Sequence edits in a minibinder against a plasmid stabilization protein

The target was a plasmid stabilization protein from Planctomycetota.

Target sequence: MKVRLHNEAVVEAEEAARWYSKQQRGLGKEFTQELKRSLCSLRANPTRLPLLETAPRNVEVRRLLMARFPYKIIFEMIQNEVVVLAVAHGSRRPNYWLKRRSSTS

Starting binder sequence: QDDEFTEENLRKLEAVAEIAAEFIRENGLDEDDFDEILLDFAREEGGMSSTQVYNALANGDDAIDEVQDRLRR

Folding the sequences together gives this model.
């Protein structure tokens, strides 16, 4: 299935990798590797991933927990594409990404 | 057969990936740094936006993985 990342999700991924690089040598690289693995999983089998429990009613988004890092990838499925709305640290406010949904255009 | 990514952007990222691999080999760098170096080169030398690069990685993983695998041989 084709995967698209919202531009703001890309910014979040880059910020996370930079932040981990400042904390420990090589850690930003490891974050990027785990993100790449997560994106591959989204392409392969996105429907097996659970719906996001904190999402508002009638908002159908799913989440993938990244291995090793306290991040989740929040995505929706539209017209047989996966749209990544956020690469979200677990401490972020619930639903801060809602404005990014394509159905709000 | 062309609905994942523009072929021009994929070819550009693959060309940059070859350059990044050569840079790693020539400088004796760690092959595990490939993804980070690729991202830097794609933006700075390839003129790609971060969005273009991440979308290419998400949809063109097999091509980029092949370049990285050749590094490890």
């Amino acid at each position: 299935m084709k995967v698209r990342l919202h531009n703001e999700a890309v910014v979040e991924a880059e910020e996370a990798a930079r932040w981990y690089s400042k904390q420990q040598r090589g850690l930003g690289k490891e974050f990027t590797q785990e993100l790449k693995r997560s994106l591959c999983s989204l392409r392969a089998n996105p429907t097996r991933l659970p719906l996001l429990e904190t999402a508002p009613r009638n908002v159908e988004v799913r989440r993938l927990l990244m291995a090793r890092f306290p991040y989740k990838i929040i995505f929706e499925m539209i017209q047989n594409e996966v749209v990544v709305l956020a690469v979200a640290h677990g401490s972020r406010r619930p639903n801060y990404w809602l404005k990014r949904r394509s159905s709000t255009s | 057969q062309d609905d994942e990514f523009t072929e021009e952007n994929l070819r550009k990222l693959e060309a940059v990936a070859e350059i990044a691999a050569e840079f790693i080999r020539e400088n004796g760098l760690d092959e595990d740094d490939f993804d980070e170096i690729l991202l830097d080169f794609a933006r700075e030398e390839g003129g790609m936006s971060s969005t273009q690069v991440y979308n290419a990685l998400a949809n063109g993983d097999d091509a980029i993985d092949e370049v990285q695998d050749r590094l490890r041989r």

All structures here were predicted, and all changes in binding were computed from those structures rather than measured.

(1) The edit D32G ranked about level with the starting design, which remained the template for further edits. In the binder's second helix, D32 had rested against target K29 and formed a backbone hydrogen bond with target Q33, whereas glycine only grazed K29. The aspartate therefore seemed to contribute little.

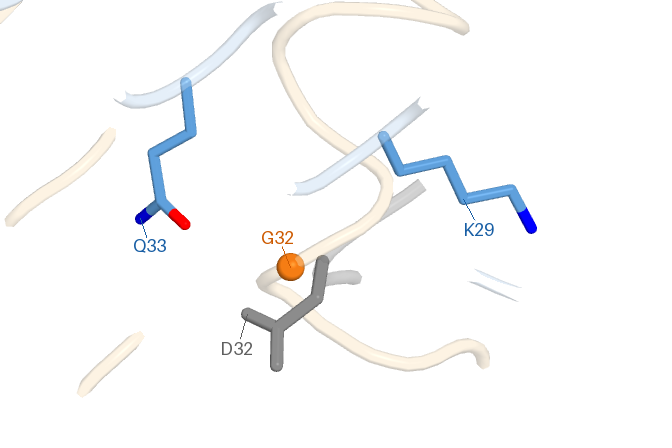
D32G beside target K29 and Q33, with the old side chain in gray, the new residue in orange and target residues in blue. Only one of the repeated predictions is pictured each time, with dashes for its possible hydrogen bonds; the text follows the consensus of the predictions, so the two can differ.

(2) D35S+Y54F was inferior to the template by the score and was dropped. Binder D35 had formed a salt bridge with target K36, and Y54, in the third helix, had lain against target V10, A13, E14 and L35. The variant could not be placed reliably on the target, so its contacts were unknown. Loss of the aspartate's charge, the tyrosine's hydroxyl or both could have been responsible.

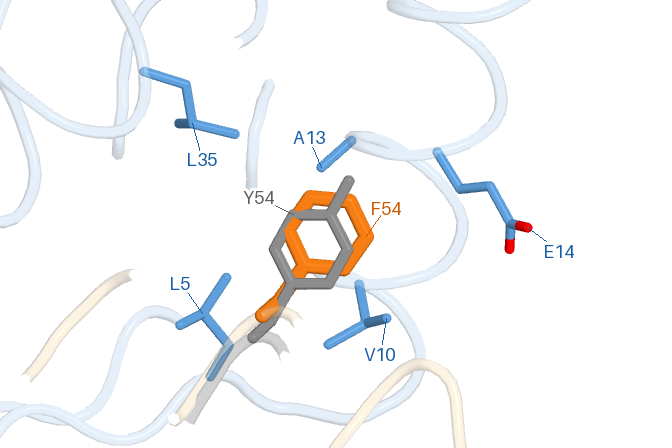
Y54F among target L5, V10, A13, E14 and L35.

(3) With D32H+S50D the design ranked lower, and the template stood. Binder D32 had contacted target K29 and Q33, and S50 had hydrogen-bonded to target E14, but the new complex was too uncertain to interpret. An aspartate at position 50 might have repelled the like-charged E14, although its effect could not be separated from that of the histidine.

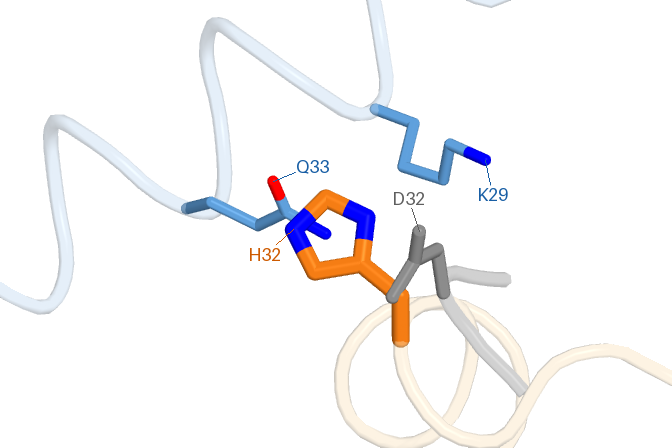
D32H with target K29 and Q33.

(4) D35L ranked far higher and became the template. The salt bridge to target K36 gave way to leucine packing against T32, Q33 and K36, along one face of a target helix. Elsewhere, binder D61 gained contact with target C40 and binder I64 with K36, while Y54 lost touch with target A13. Threonine, glutamine and lysine all carry nonpolar carbons alongside their polar groups, and covering these was probably worth more than the ion pair, especially as binder D65 also offered K36 a charged partner.

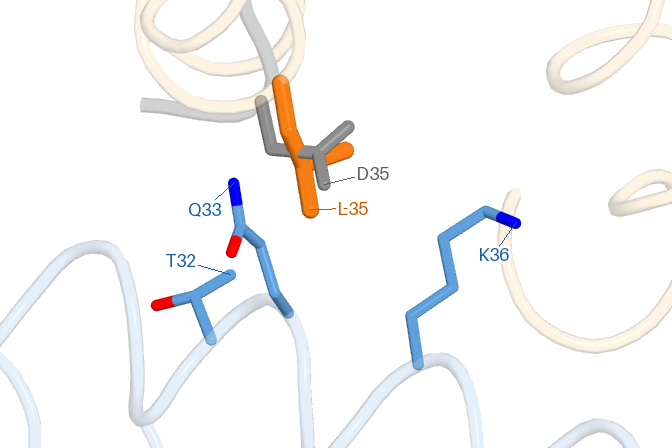
D35L against target T32, Q33 and K36.

(5) Q1N left the ranking essentially unchanged and was not retained. Neither amide side chain, in the loop at the binder's amino terminus, made lasting contact with the target, which was consistent with the outcome.

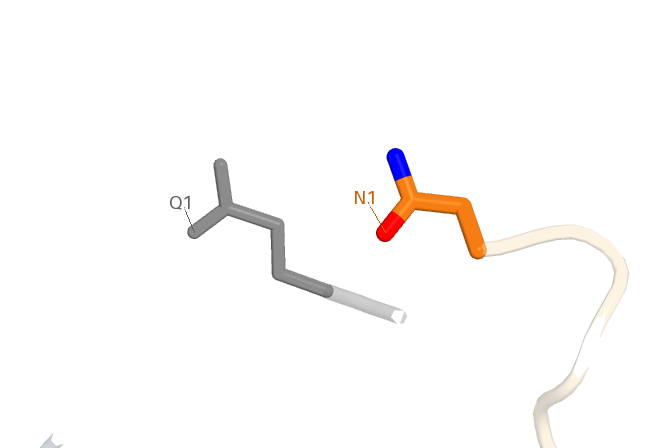
Q1N, with the old binder laid onto the new pose and no target residue near enough to draw.

(6) By the score, R43K was on a par with the template, which kept its arginine. Lysine preserved the salt bridge from the binder's second helix to target E14, and binder Y54 regained contact with target A13. Either positively charged side chain appeared adequate opposite this glutamate.

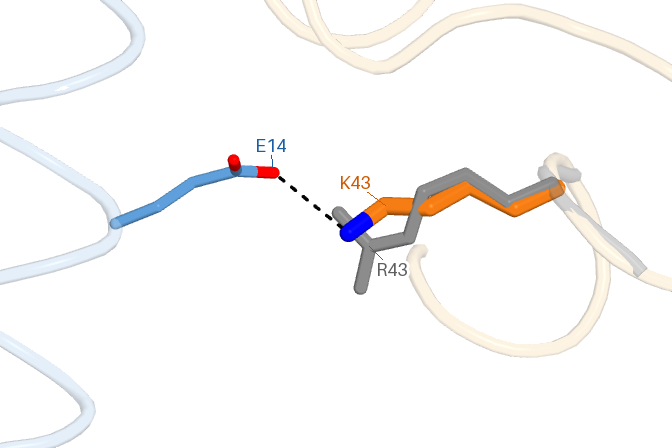
Binder R43K opposite target E14.

(7) L35I+E36L+N59M proved far inferior by the score and was discarded. In the template, L35 lay against target T32, Q33 and K36, E36 brushed target K29, and N59 both touched target V3 and hydrogen-bonded to its backbone. No dependable arrangement emerged for the variant. A methionine side chain could not have supplied the same hydrogen bond, and the branching of isoleucine close to the backbone may have fitted poorly, but no edit was tested separately.

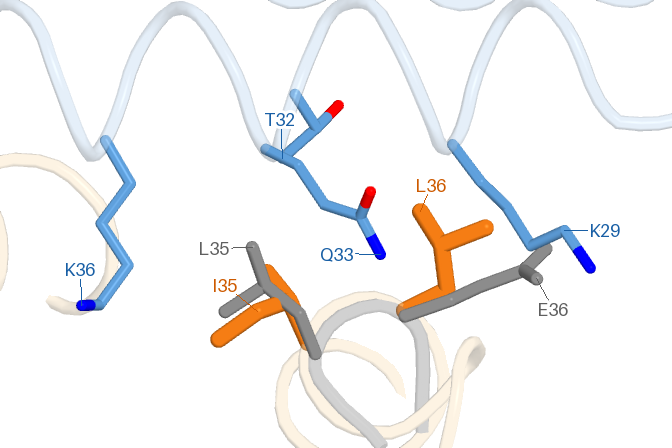
L35I and E36L near target K29, T32, Q33 and K36, with the variant laid onto the earlier design's pose.

(8) V16A+E36M+D61G ranked higher, and all three edits were carried forward. Where binder E36 had scarcely reached target K29, methionine settled against K29 and T32, plausibly extending the nonpolar patch beside L35. Binder D61 had touched target C40 and formed a salt bridge with target R43, while glycine only skimmed target K36 and C40. Position 16, in the first helix, stayed out of the interface. The design thus improved despite losing a salt bridge, though this trial alone could not apportion the credit.

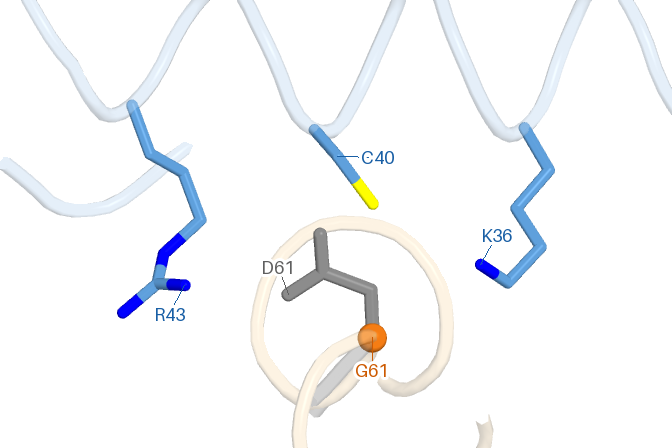
D61G with target K36, C40 and R43.

(9) The combination Q1S+L57Y+N59M ranked far lower and was set aside. Binder Q1 had made no regular target contact, L57 had leaned on target K36, and N59 had engaged the target strand at V3. The variant's position on the target was unresolved. Tyrosine may have been too bulky at position 57. N59M had also now appeared in two large declines, which cast suspicion on it without isolating it.

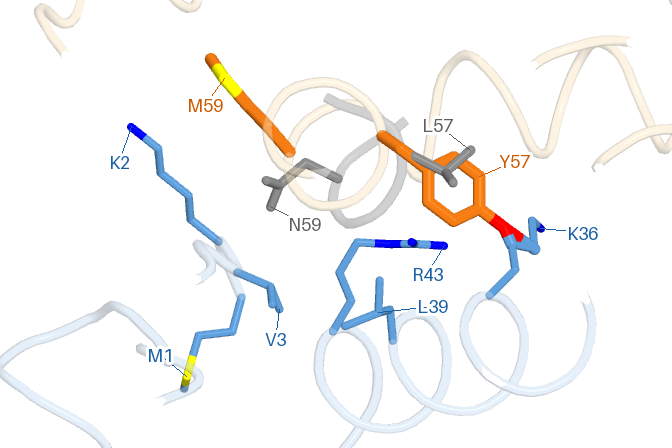
N59M and L57Y with target M1, K2, V3, K36, L39 and R43.

(10) L57I+R73Q was superior by the score and supplied the next template. Isoleucine lay against target K36 as leucine had, and the binder's terminal residue 73 was outside the interface in both forms. The contacts did not explain the gain or show which edit produced it.

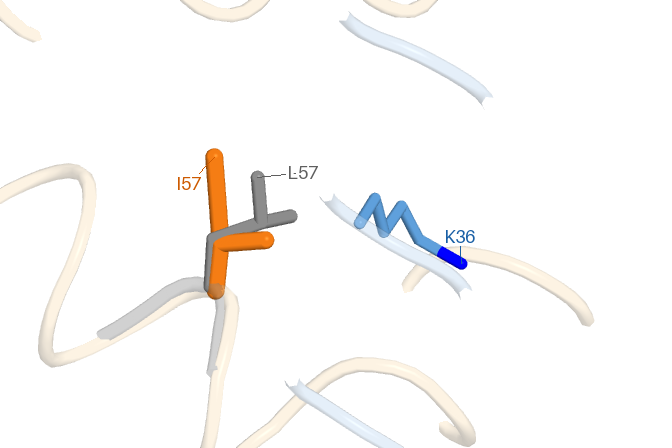
L57I beside target K36.

(11) Q1N+S49T ranked neither appreciably higher nor lower, so the template was kept. Both edits were conservative changes in binder loops, and neither position engaged the target consistently before or after.

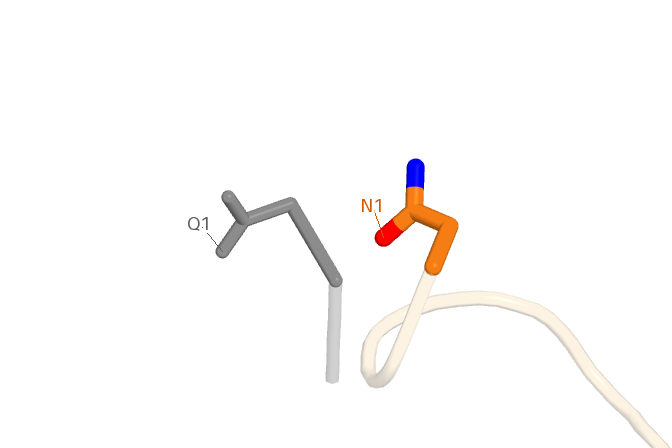
Q1N, with no target residue close enough to be shown.

(12) A design carrying D32G+S49T+A63E ranked higher and replaced the template. G32 kept the backbone hydrogen bond to target Q33, while positions 49 and 63 remained without stable target contacts. Binder E4 newly came to rest on target R4. D32G and S49T had been in neutral trials earlier, which made A63E a candidate for the gain, but those trials did not exclude an effect of the combination.

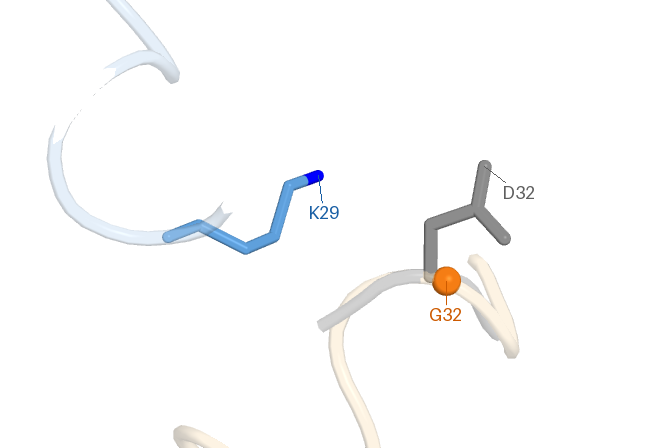
D32G near target K29.

(13) Y54L+N59Q+G61Q was markedly inferior by the score, and none of its edits was kept. Binder Y54 had spanned target L5, V10, E14 and L35. N59 had held target V3 and made a backbone hydrogen bond with target R43, and G61 had lightly touched target K36 and C40. The variant yielded no trustworthy model of the complex. Leucine might have underfilled the aromatic site, the longer amide at 59 might have missed the strand, or glutamine might have crowded position 61.

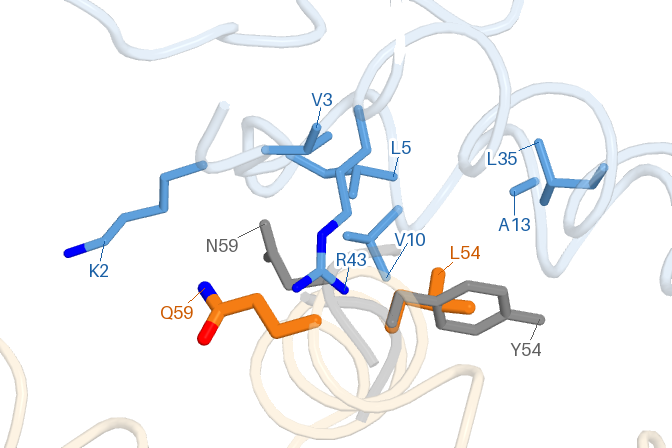
Y54L and N59Q with target K2, V3, L5, V10, A13, L35 and R43.

(14) The single edit V53A ranked far lower than the template and was rejected. Neither residue contacted the target persistently, yet the neighboring Y54 lost contact with target L5, and binder E4 with target R4. A new salt bridge from binder D30 to target K29 and contact between binder A58 and target L39 did not compensate. Valine may have braced the third helix within the binder, so that shortening it shifted the interface indirectly.

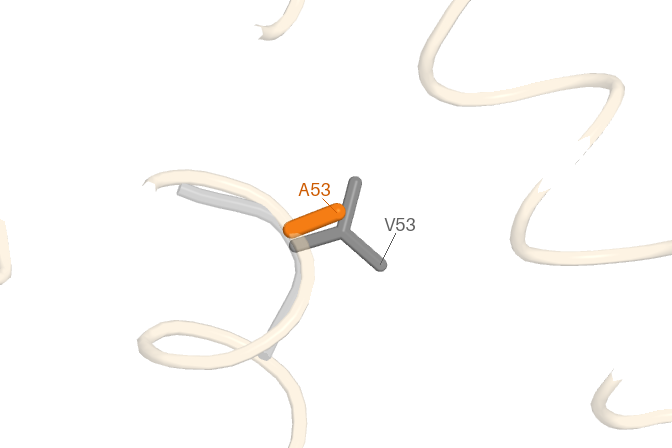
V53A, with no target residue within drawing distance.

(15) G61F was far inferior by the score, leaving the template as it was. Glycine had sat just within reach of target K36 and C40, but phenylalanine found no lasting partner. Binder E4, F5 and Y54 lost their respective contacts with target R4, K2 and L5, although binder D30 gained a salt bridge with target K29. These scattered changes suggested that accommodating the ring displaced the binder.

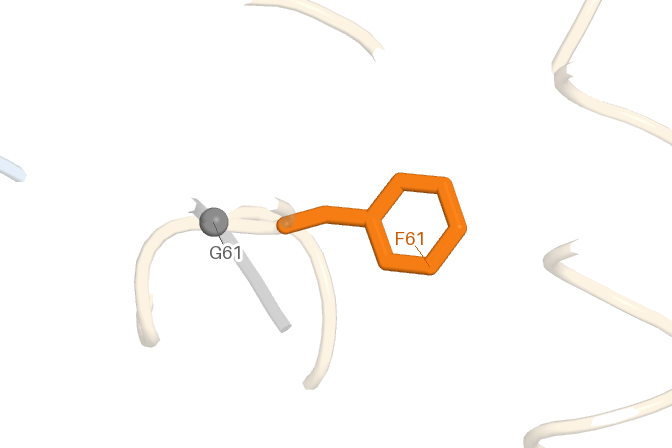
G61F, with the old binder laid onto the new pose and no target residue near enough to include.

(16) The reversion G61D ranked lower, and glycine was retained. Aspartate recovered its contact with target C40 and its salt bridge with target R43, while binder D30 paired with target K29 and binder A58 met target L39. However, binder N59 lost its backbone hydrogen bond to target R43, and binder E4 its contact with target R4. This trial isolated an advantage of glycine over aspartate. Together with the phenylalanine and glutamine variants, it suggested that a side chain here hindered the fit of the surrounding interface.

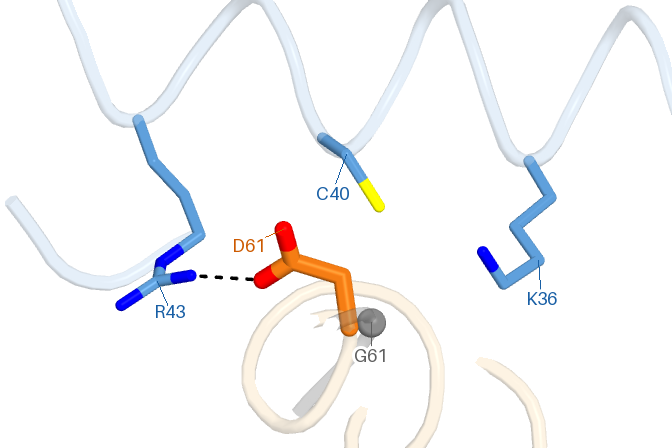
G61D with target K36, C40 and R43.

The best design overall was the template from trial 12, which carried V16A+D32G+D35L+E36M+S49T+L57I+D61G+A63E+R73Q. It ranked far higher than the starting design, and its interface was predicted with confidence.

Final binder sequence: QDDEFTEENLRKLEAAAEIAAEFIRENGLDEGDFLMILLDFAREEGGMTSTQVYNAIANGGDEIDEVQDRLRQ

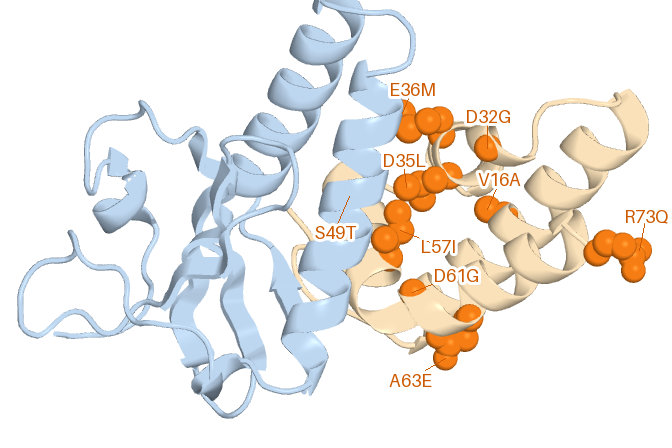
The whole final complex, with the target in pale blue, the binder in pale orange and side chains that differ from the start as orange spheres.

The predictions favored a binder that covered the target helix from K29 to K36 with nonpolar side chains. Leucine at binder position 35 had the clearest support. M36 and I57, both introduced alongside other edits, and the unedited I64 completed that surface, flanked by salt bridges from binder D33 to target K29 and from binder D65 to target K36.

Elsewhere, the favored designs kept the aromatic Y54 against target L5, V10, E14 and L35, with binder N55 and N59 hydrogen-bonding to the target strand backbone at L5 and V3. Every replacement of Y54 or N59 ranked lower, though always in company with other edits. Target E14 was met by the hydroxyl of binder S50 and a positive charge at binder position 43, where arginine and lysine served about equally. Binder T51 bonded to target N7, and binder residues 3 to 5 reached target K2 and R4, but these were never varied.

The predictions also favored glycine at binder position 61, even at the cost of a salt bridge, and valine over alanine at 53, despite its lack of steady target contact. They argued against bulk or negative charge at 61 and, more tentatively, against an acid at 50 or a large aromatic residue at 57.